The target is the transcriptional regulatory protein DcuR from Escherichia coli O6:H1.

Target sequence: MINVLIIDDDAMVAELNRRYVAQIPGFQCCGTASTLEKAKEIIFNSDTPIDLILLDIYMQKENGLDLLPVLHNARCKSDVIVISSAADAVTIKDSLHYGVVDYLIKPFQASRFEEALTGWRQKKMALEKHQYYDQAELDQLIHGSSSNEQDPRRLPKGLTPQTLRTLCQWIDAHQDYEFSTDELANEVNISRVSCRKYLIWLVNCHILFTSIHYGVTGRPVYRYRIQAEHYSLLKQYCQ

Starting minibinder sequence: NEADELIEALVKIAKEQGYTAERLEKFIDEYKNEGGYFYYIFEDDEAEYVIEKLEELKEELEEAE

Co-folded model of the target and the binder:
Amino acid sequence: MINVLIIDDDAMVAELNRRYVAQIPGFQCCGTASTLEKAKEIIFNSDTPIDLILLDIYMQKENGLDLLPVLHNARCKSDVIVISSAADAVTIKDSLHYGVVDYLIKPFQASRFEEALTGWRQKKMALEKHQYYDQAELDQLIHGSSSNEQDPRRLPKGLTPQTLRTLCQWIDAHQDYEFSTDELANEVNISRVSCRKYLIWLVNCHILFTSIHYGVTGRPVYRYRIQAEHYSLLKQYCQ
Amino acid sequence: NEADELIEALVKIAKEQGYTAERLEKFIDEYKNEGGYFYYIFEDDEAEYVIEKLEELKEELEEAE
């Protein structure tokens, strides 16, 4: 069981992030901290080791990045994923200098959150497999994640190529048409929840773009359209 | 049901922590996107229901301010 500490001064955000963690098999939230002082107490004085820290940068009275040198100087084995509304290169570079394992920009996709945690677990398990590495094994550990992050064909857990092909065939047949999750789900006879997971992934791959429309009730409806410059990539999934 | 349980938990936190309408609005905006927590966990109708209940809480807080 992987122990996750959530550091965020917003209790509602911390609660949703705790629930995100609970959705992922093998992970559990073992604590939350609203201040860096509380976080340090949990990290350094807890009977349960903290494997992964989800760190917010902008807290009301503190900069969350101030924790990183403390962890570094203490040779703490906990890894850090940053979650922040900050998207500037300086903040990201500072985080990377301290060896954070991922950086999530708010507002983030649930699938990207799951990818960050499961990707970290996969790398962690690969590192613990050997005391020594040959060159090929080391190259895969270092470069494989970059290759995977740039490969739009790598499907997240829970998505299948067969379903993706069905959805992409419909989308390709309806070029220049803006559609909702409900319209797609009804047309292809696949659940709305399942369809939404594929649509979000396709947006993250830059194959689709999304827009928000408010109906007569004021409820937001997300609509999707294929980006014309990516028709060839879409057609690869139709195969 | 899980949607009602989530609403109850979030309402409790907002009241205990003294959330303002503005702070609650920011929270709703960060998570209401397609692909956010509500639409990831729940079907569209239930996600909209959760968001609607949080918007109702926001309006209640605005009136108290």
């Amino acid at each position: 069981m992987i122990n996750v500490l959530i550091i965020d001064d917003d209790a509602m955000v911390a609660e949703l992030n705790r629930r995100y963690v609970a959705q992922i098999p093998g992970f559990q939230c073992c604590g939350t901290a609203s201040t860096l002082e509380k976080a340090k107490e949990i990290i350094f004085n807890s009977d349960t080791p903290i494997d992964l820290i989800l760190l917010d940068i902008y807290m009301q009275k503190e900069n969350g990045l101030d924790l990183l040198p403390v962890l570094h100087n203490a040779r703490c084995k906990s890894d850090v994923i940053v979650i922040s509304s900050a998207a500037d290169a300086v903040t990201i570079k500072d985080s990377l200098h301290y060896g954070v394992v991922d950086y999530l920009i708010k507002p983030f996709q649930a699938s990207r959150f799951e990818e960050a945690l499961t990707g970290w677990r996969q790398k962690k398990m690969a590192l613990e497999k050997h005391q020594y590495y040959d060159q090929a094994e080391l190259d895969q550990l270092i470069h494989g994640s970059s290759s995977n992050e740039q490969d739009p064909r790598r499907l997240p857990k829970g998505l299948t190529p067969q379903t993706l092909r069905t959805l992409c065939q419909w989308i390709d047949a309806h070029q220049d048409y803006e559609f909702s999750t409900d319209e797609l789900a009804n047309e292809v006879n696949i659940s709305r929840v399942s369809c939404r997971k594929y649509l979000i992934w396709l947006v993250n791959c830059h194959i689709l773009f999304t827009s928000i429309h408010y109906g007569v009730t004021g409820r937001p409806v997300y609509r999707y359209r294929i980006q014309a410059e990516h028709y060839s990539l879409l057609k690869q999934y139709c195969q | 049901n899980e949607a009602d349980e989530l609403i109850e938990a979030l309402v409790k936190i907002a009241k205990e922590q003294g959330y303002t309408a503005e702070r609650l609005e920011k929270f709703i905006d960060e998570y209401k996107n397609e692909g956010g927590y509500f639409y990831y966990i729940f079907e569209d109708d239930e996600a909209e229901y959760v968001i609607e209940k949080l918007e109702e809480l926001k309006e209640e807080l605005e009136e108290a301010e």

All structures and binding effects described here are computed predictions, not experimental findings.

## Mutant 1: Asn33Gly and Gly36Tyr

Q: The starting design is the first reference. In one of its loops, Asn33 rests on target Tyr222, while Gly36 only grazes target Tyr20 and Phe108. Do Asn33Gly and Gly36Tyr help or hurt?

A: They help predicted binding, and this mutant becomes the reference. Gly33 just brushes target Pro220, while Tyr36 lies against target Pro107, Phe108 and Gln109. The ring plausibly covers surface that glycine left open, though neither replacement is tested alone.

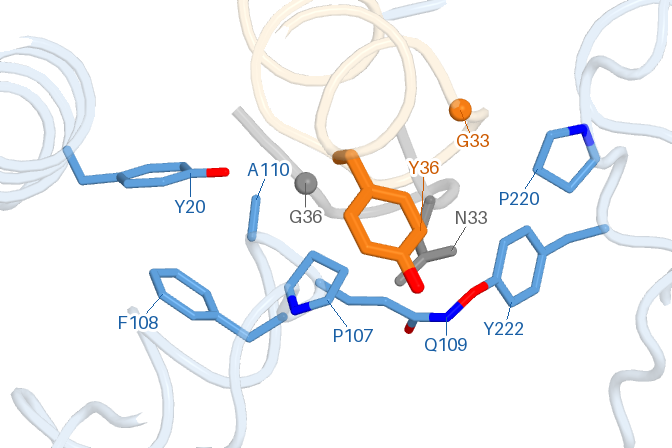
Gly36Tyr and Asn33Gly, with old side chains in gray, new ones in orange, and target residues including Pro107, Phe108, Gln109 and Tyr222 in blue. Here and below, any dashes link polar atoms that lie close in one sampled model; the description keeps to bonds found in a majority of the models.

## Mutant 2: Leu10Tyr

Q: Leu10, in the binder's first helix, sits against target Met12, Glu15 and Leu16. Is Leu10Tyr likely to make the binder stickier?

A: No, binding is predicted to be about unchanged, and the reference stays. Tyr10 still meets target Met12 and Glu15 and hydrogen-bonds to the backbone of Met12 and Leu16. Binder Ala14 and Gln17 lose contacts, which may offset the gain.

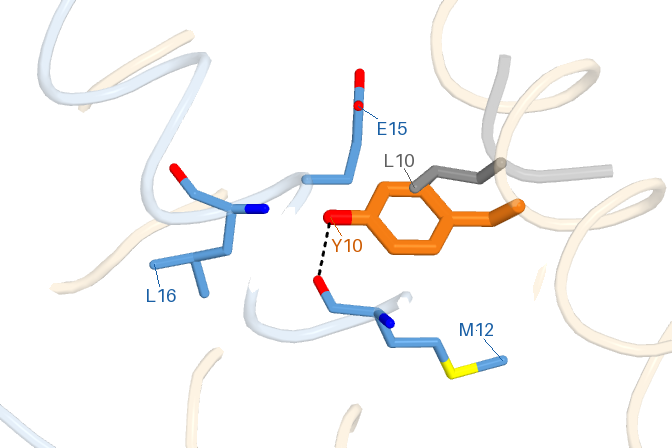
Leu10Tyr beside target Met12, Glu15 and Leu16.

## Mutant 3: Tyr31Trp

Q: Tyr31, in the binder's second helix, leans on target Leu16. Is there any binding penalty from Tyr31Trp?

A: None is predicted, and no bonus either, so tyrosine stays. Trp31 keeps the Leu16 contact and reaches target Pro107 and Phe108, while binder Glu34 loses its hold on target Arg219 and Tyr222. The larger ring seems to fit without adding net value.

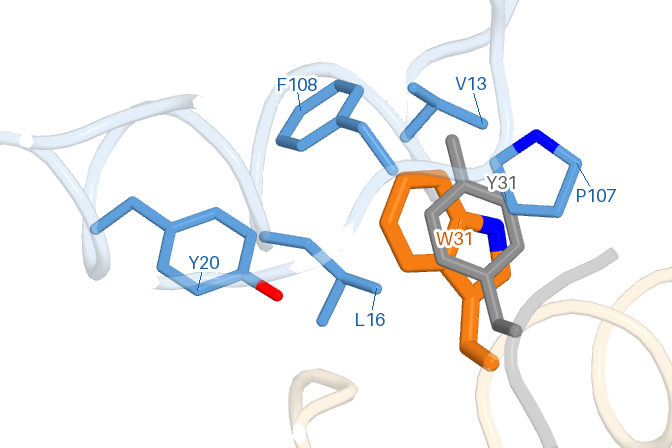
Tyr31Trp among target Val13, Leu16, Tyr20, Pro107 and Phe108.

## Mutant 4: Glu34Pro and Tyr37Phe

Q: Binder loop residue Glu34 touches target Tyr222 and forms salt bridges with Arg196 and Arg219. Tyr37, in the binder's third helix, nestles against target Leu16, Arg19 and Tyr20. Do Glu34Pro and Tyr37Phe do anything to binding at all?

A: Yes, they are predicted to strengthen it, and both enter the reference. Pro34 gives up the salt bridges but stays on target Tyr222. Phe37 keeps the same partners, including a hydrogen bond from its backbone to target Tyr20. Proline may stiffen the loop, and phenylalanine may suit a largely nonpolar site, but their shares cannot be separated.

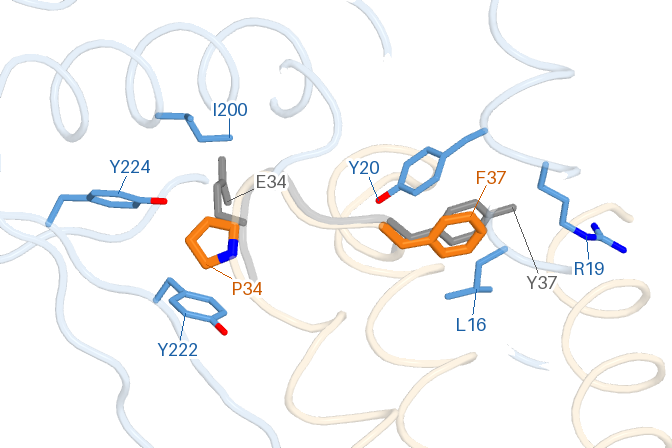
Glu34Pro and Tyr37Phe near target Leu16, Arg19, Tyr20 and Tyr222, with the old binder laid onto the new pose.

## Mutant 5: Phe42Gln and Glu52Asp

Q: Binder loop residue Phe42 skims target Arg196, and Glu52 in the binder's fourth helix forms a salt bridge with target Arg219. What is the effect of Phe42Gln with Glu52Asp?

A: Negative in the prediction, though only slightly, and neither is kept. Neither new residue holds a steady contact, and binder Leu10 loses touch with target Glu15 and Leu16. Removing the aromatic ring might unsettle the binder's own packing, but the cause is not isolated.

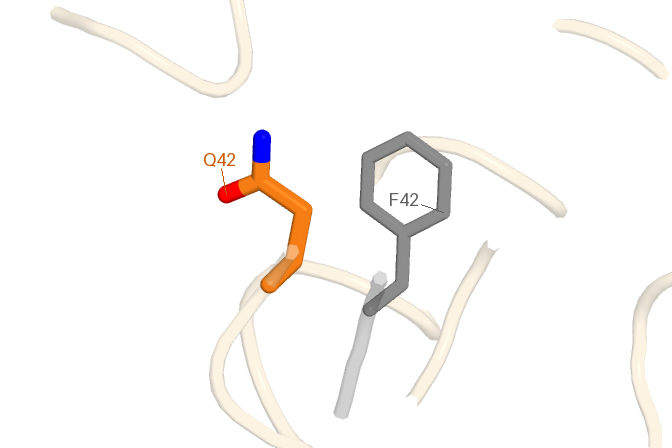
Phe42Gln, with no target residue close enough to draw.

## Mutant 6: Glu30Met

Q: Glu30, in the binder's second helix, rests on target Pro107. If I order Glu30Met, should I expect better or worse binding than the reference?

A: Neither; expect about the same, so Glu30 remains. Met30 lies on the same proline, suggesting that this contact does not need a charge.

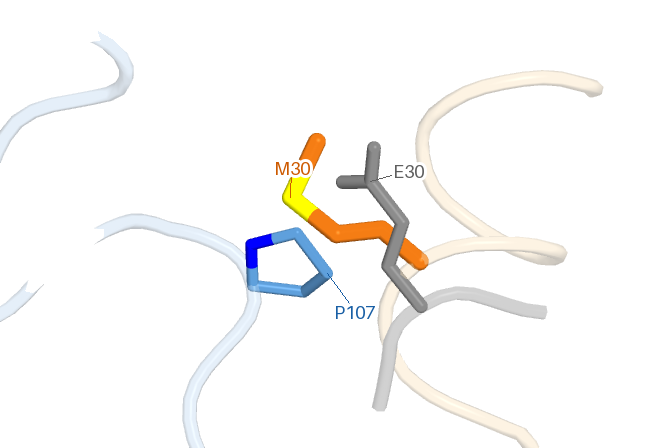
Glu30Met next to target Pro107.

## Mutant 7: Ala14Gly

Q: Ala14, in the binder's first helix, touches target Met12. Does Ala14Gly help or hurt?

A: Neither, by the prediction, and alanine is retained. Gly14 hardly reaches Met12, but binder Leu24 comes into contact with it, perhaps making up for the missing methyl group.

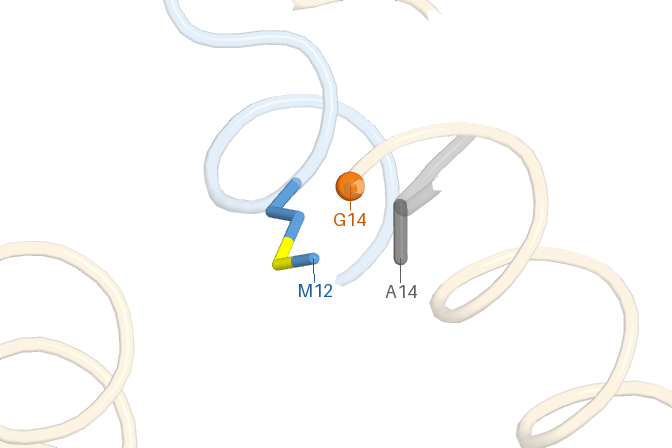
Ala14Gly beside target Met12.

## Mutant 8: Asn1Ser and Glu55Arg

Q: Asn1 at the binder's tip and Glu55 in its fourth helix have no lasting contact with the target. Are Asn1Ser and Glu55Arg likely to make the binder stickier?

A: No, modelled binding is essentially unchanged, and neither is carried forward. The new residues also stay clear of the target, which probably explains why even a charge reversal matters little.

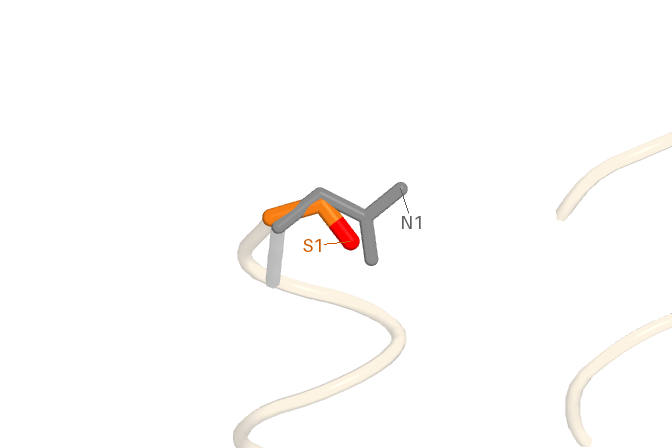
Asn1Ser, with no target residue near enough to show.

## Mutant 9: Ala9Val and Tyr39His

Q: Ala9, in the binder's first helix, grazes target Glu15 and Arg19. Tyr39, in its third, lies against target Arg196 and hydrogen-bonds to it through the binder backbone. Any penalty from Ala9Val with Tyr39His?

A: The prediction shows neither penalty nor bonus, so the reference holds. Val9 meets target Glu15, while His39 touches target Arg196 and Ile200 without the hydrogen bond. Binder Ile13 loses its contact with Glu15, so gains and losses may cancel.

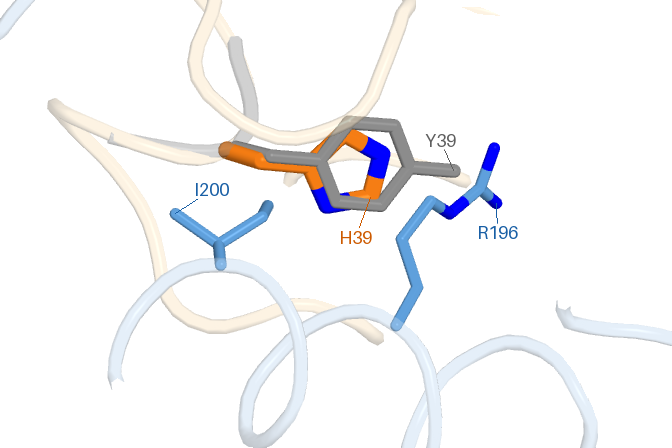
Tyr39His by target Arg196 and Ile200, with the old binder overlaid on the new pose.

## Mutant 10: Tyr40Asp

Q: Tyr40, in the binder's third helix, touches target Ala110 and hydrogen-bonds to target Glu114. Does Tyr40Asp do anything to binding at all?

A: Not really; it is computed to be neutral and is not adopted. Asp40 still touches Ala110 but makes no bond to Glu114. Neither the ring nor that bond appears essential, although new hydrogen bonds from binder Asp29 to target Tyr214 and Tyr222 may compensate.

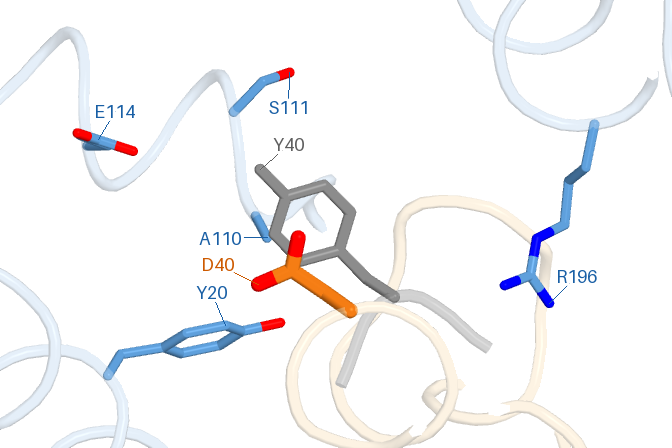
Tyr40Asp among target Tyr20, Ala110, Ser111, Glu114 and Arg196.

## Mutant 11: Tyr31Met and Tyr40Met

Q: Binder Tyr31 contacts target Leu16, and binder Tyr40 contacts target Ala110 and Glu114. What is the effect of Tyr31Met with Tyr40Met?

A: Negative: predicted binding drops, and both tyrosines stay. Met31 still meets target Leu16, and Met40 touches target Ala110 and Glu187, but the binder shifts and loses contacts around target Asp9, Asp10 and Met12. Since position 40 tolerates aspartate, losing the ring at 31 is a reasonable suspect, though an unproven one.

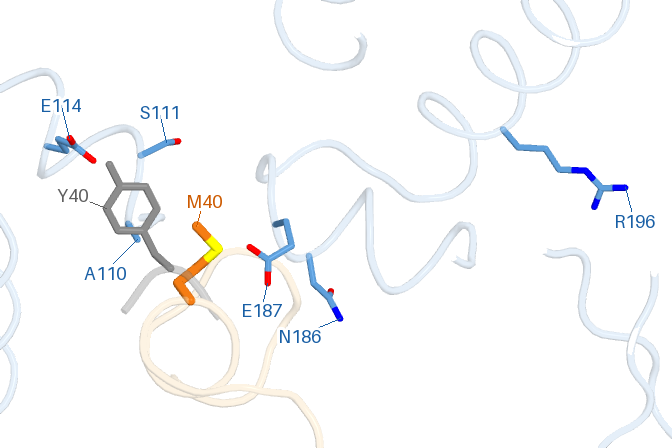
Tyr40Met with target residues including Ala110, Glu114 and Glu187.

## Mutant 12: Asp44Trp

Q: Asp44, in the binder's fourth helix, forms a salt bridge with target Arg196 but sits near the like-charged target Asp182. Would Asp44Trp bind better or worse than the reference?

A: Neither; it is predicted to bind about the same, and Asp44 remains. Trp44 spreads over target Arg196, Lys197 and Ile200. The added packing and relief from repulsion may roughly repay the lost salt bridge.

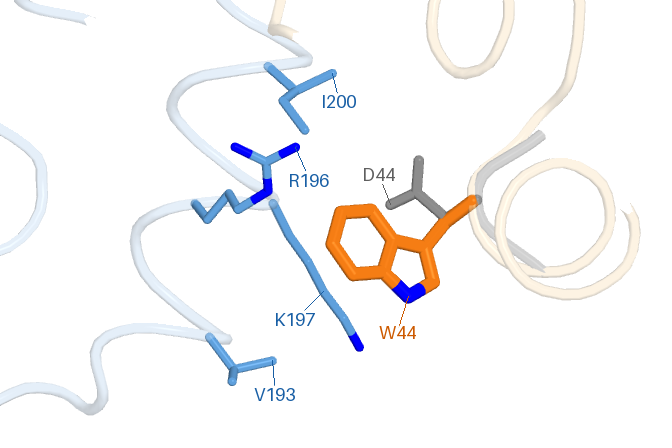
Asp44Trp near target Val193, Arg196, Lys197 and Ile200, with the old binder superimposed on the new pose.

## Mutant 13: Gln17Lys

Q: Gln17, in the binder's first helix, rests on target Ala11 and hydrogen-bonds to the backbone of target Asp9 and Ala11. Does Gln17Lys help or hurt?

A: Neither, as modelled, so glutamine stays. Lys17 still touches Ala11 but lacks those bonds. Binder Tyr19 gains hydrogen bonds to the backbone of target Ala11 and Met12, possibly taking over the job.

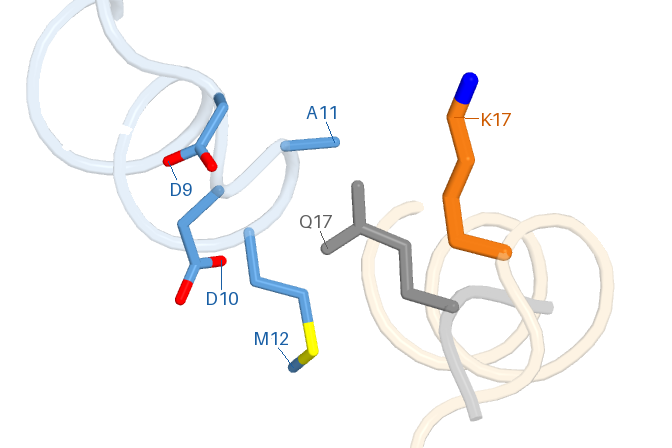
Gln17Lys beside target Asp9, Asp10, Ala11 and Met12.

## Mutant 14: Ile41Val

Q: Ile41, in the binder's third helix, leans on target Gln23. Is Ile41Val likely to make the binder stickier?

A: No, predicted binding is much the same, and the reference is unchanged. The shorter valine scarcely reaches Gln23, which suggests that this contact contributes little.

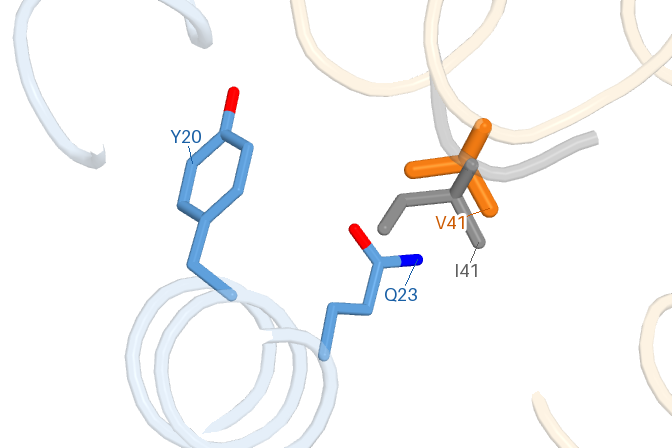
Ile41Val near target Tyr20 and Gln23.

## Mutant 15: Glu52Trp

Q: Binder Glu52 pairs its negative charge with target Arg219. Is there any binding penalty from Glu52Trp?

A: None is computed, nor any bonus, so glutamate is retained. Trp52 lies against Arg219 in place of the salt bridge. Aromatic rings often pack well with arginine, but this position may simply carry little of the binding.

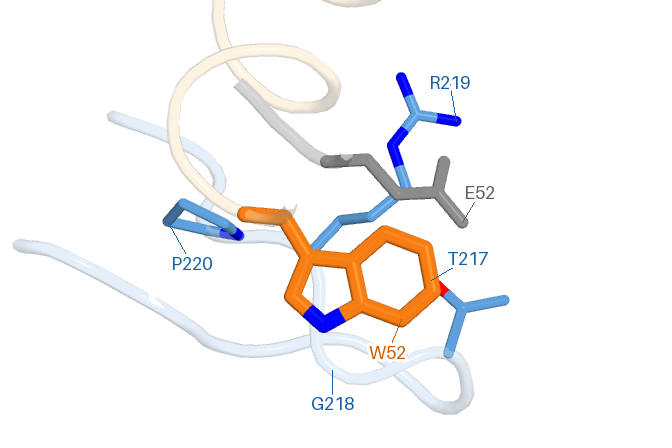
Glu52Trp alongside target Thr217, Gly218, Arg219 and Pro220.

## Mutant 16: Glu30Leu and Phe37Leu

Q: Binder Glu30 touches target Pro107, and binder Phe37 sits against target Leu16, Arg19 and Tyr20. Do Glu30Leu and Phe37Leu do anything to binding at all?

A: Yes, they are predicted to weaken it greatly, and both are dropped. Leu30 keeps the Pro107 contact. Leu37 holds on to Leu16 and Tyr20 but loses Arg19, and the binder's first helix sheds some contacts too. Because methionine is tolerated at 30, the likelier cause is that leucine cannot cover the surface that the flat ring at 37 does. Neither leucine is tested alone, so this remains an inference.

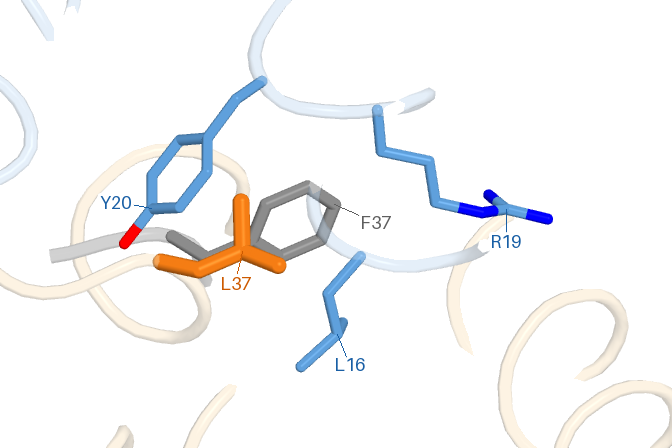
Phe37Leu against target Leu16, Arg19 and Tyr20.

## Mutant 17: Tyr40Arg and Glu52Val

Q: Binder Tyr40 meets target Ala110 and Glu114, while binder Glu52 pairs with target Arg219. What is the effect of Tyr40Arg with Glu52Val?

A: Neutral, in the prediction, and the reference stands. Arg40 touches target Ala110, forms a salt bridge with Glu114 and hydrogen-bonds to the backbone of Asn204, but it also nears the positive target Arg153. Val52 has no steady partner, while binder Glu25 and Asp29 take up Arg219. These exchanges may balance out.

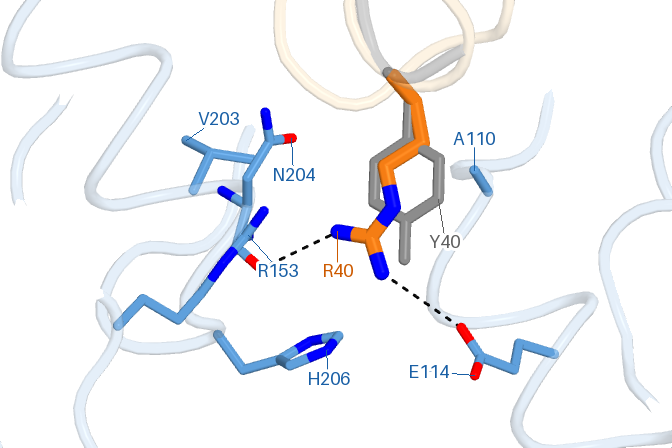
Tyr40Arg near target Ala110, Glu114, Arg153 and Asn204, with the old binder laid onto the new pose.

## Mutant 18: Glu22Lys

Q: Glu22, in the binder's second helix, makes no regular contact with the target. If I order Glu22Lys, will it bind better or worse than the reference?

A: Neither; expected binding is about the same, and Glu22 stays. Lys22 finds no steady partner either, so the charge here probably matters little to the interface.

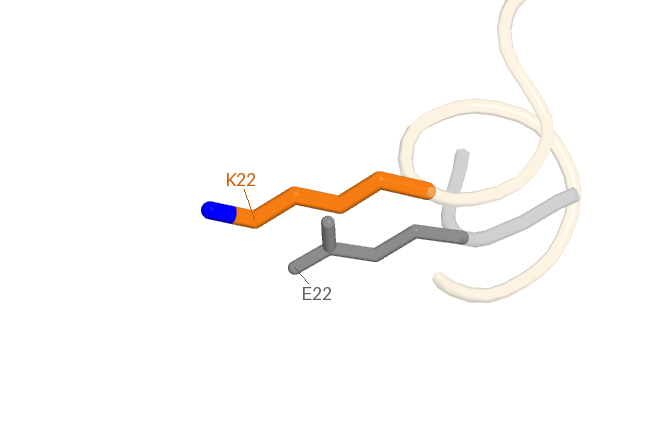
Glu22Lys, with no target residue within drawing range.

## Mutant 19: Ile13His

Q: Ile13, in the binder's first helix, lies across target Ala11, Met12 and Glu15. Does Ile13His help or hurt?

A: It helps predicted binding slightly, and this mutant becomes the reference. His13 keeps those partners and adds a hydrogen bond to Glu15. Binder Ala9 also settles against Glu15, and binder Gln17 against target Asp10. Histidine likely suits this mixed patch because its ring can both pack and bond to a carboxylate.

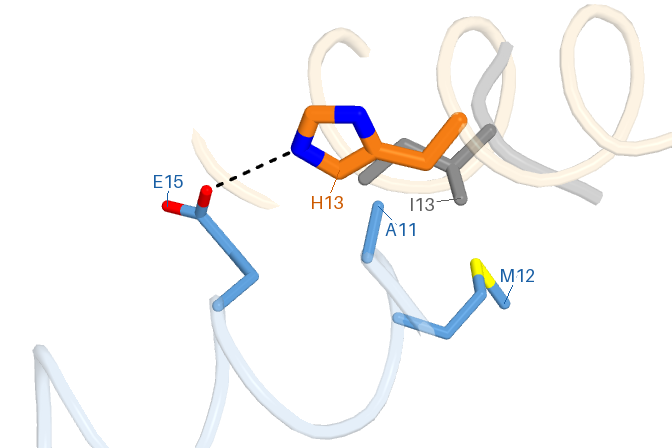
Ile13His beside target Ala11, Met12 and Glu15.

## The final design

The best design is mutant 19, which carries Ile13His, Asn33Gly, Glu34Pro, Gly36Tyr and Tyr37Phe. It is predicted to bind far better than the starting design, and its interface is modelled with confidence.

Final sequence: NEADELIEALVKHAKEQGYTAERLEKFIDEYKGPGYFFYYIFEDDEAEYVIEKLEELKEELEEAE

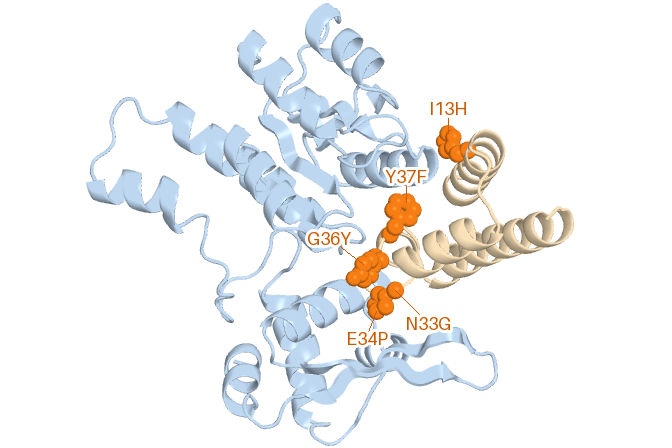
The whole final complex, with the target in pale blue, the binder in pale orange and the side chains that differ from the start as orange spheres.

## What DcuR wants from a binder

The predictions favor nonpolar cover over the target helix bearing Met12, Val13, Leu16 and Tyr20, supplied by binder Leu10, Phe27, Tyr31 and Phe37. Aromatic rings appear preferable at 37 and 31, although that evidence comes from paired replacements. Polar groups line the edge of this patch: binder His13 bonds to target Glu15 with a slight predicted gain, and binder Tyr19 and Arg23, neither of which is varied, engage target Asp10.

In the binder's central loop, the favored combination is Gly33, Pro34 against target Tyr222, and Tyr36 across target Pro107, Phe108 and Gln109. Between them, binder Gly35 makes a backbone hydrogen bond with target Ala110. Binder positions 40, 44 and 52 accept quite different side chains with little predicted effect, as do 1, 22 and 55, which have no steady target contact.

The predictions argue against trading the rings at 37 and 31 for aliphatic side chains, and mildly against combining Phe42Gln with Glu52Asp. They also give no reward for bulk alone, since larger rings at binder positions 10, 31, 44 and 52 make new contacts without improving predicted binding.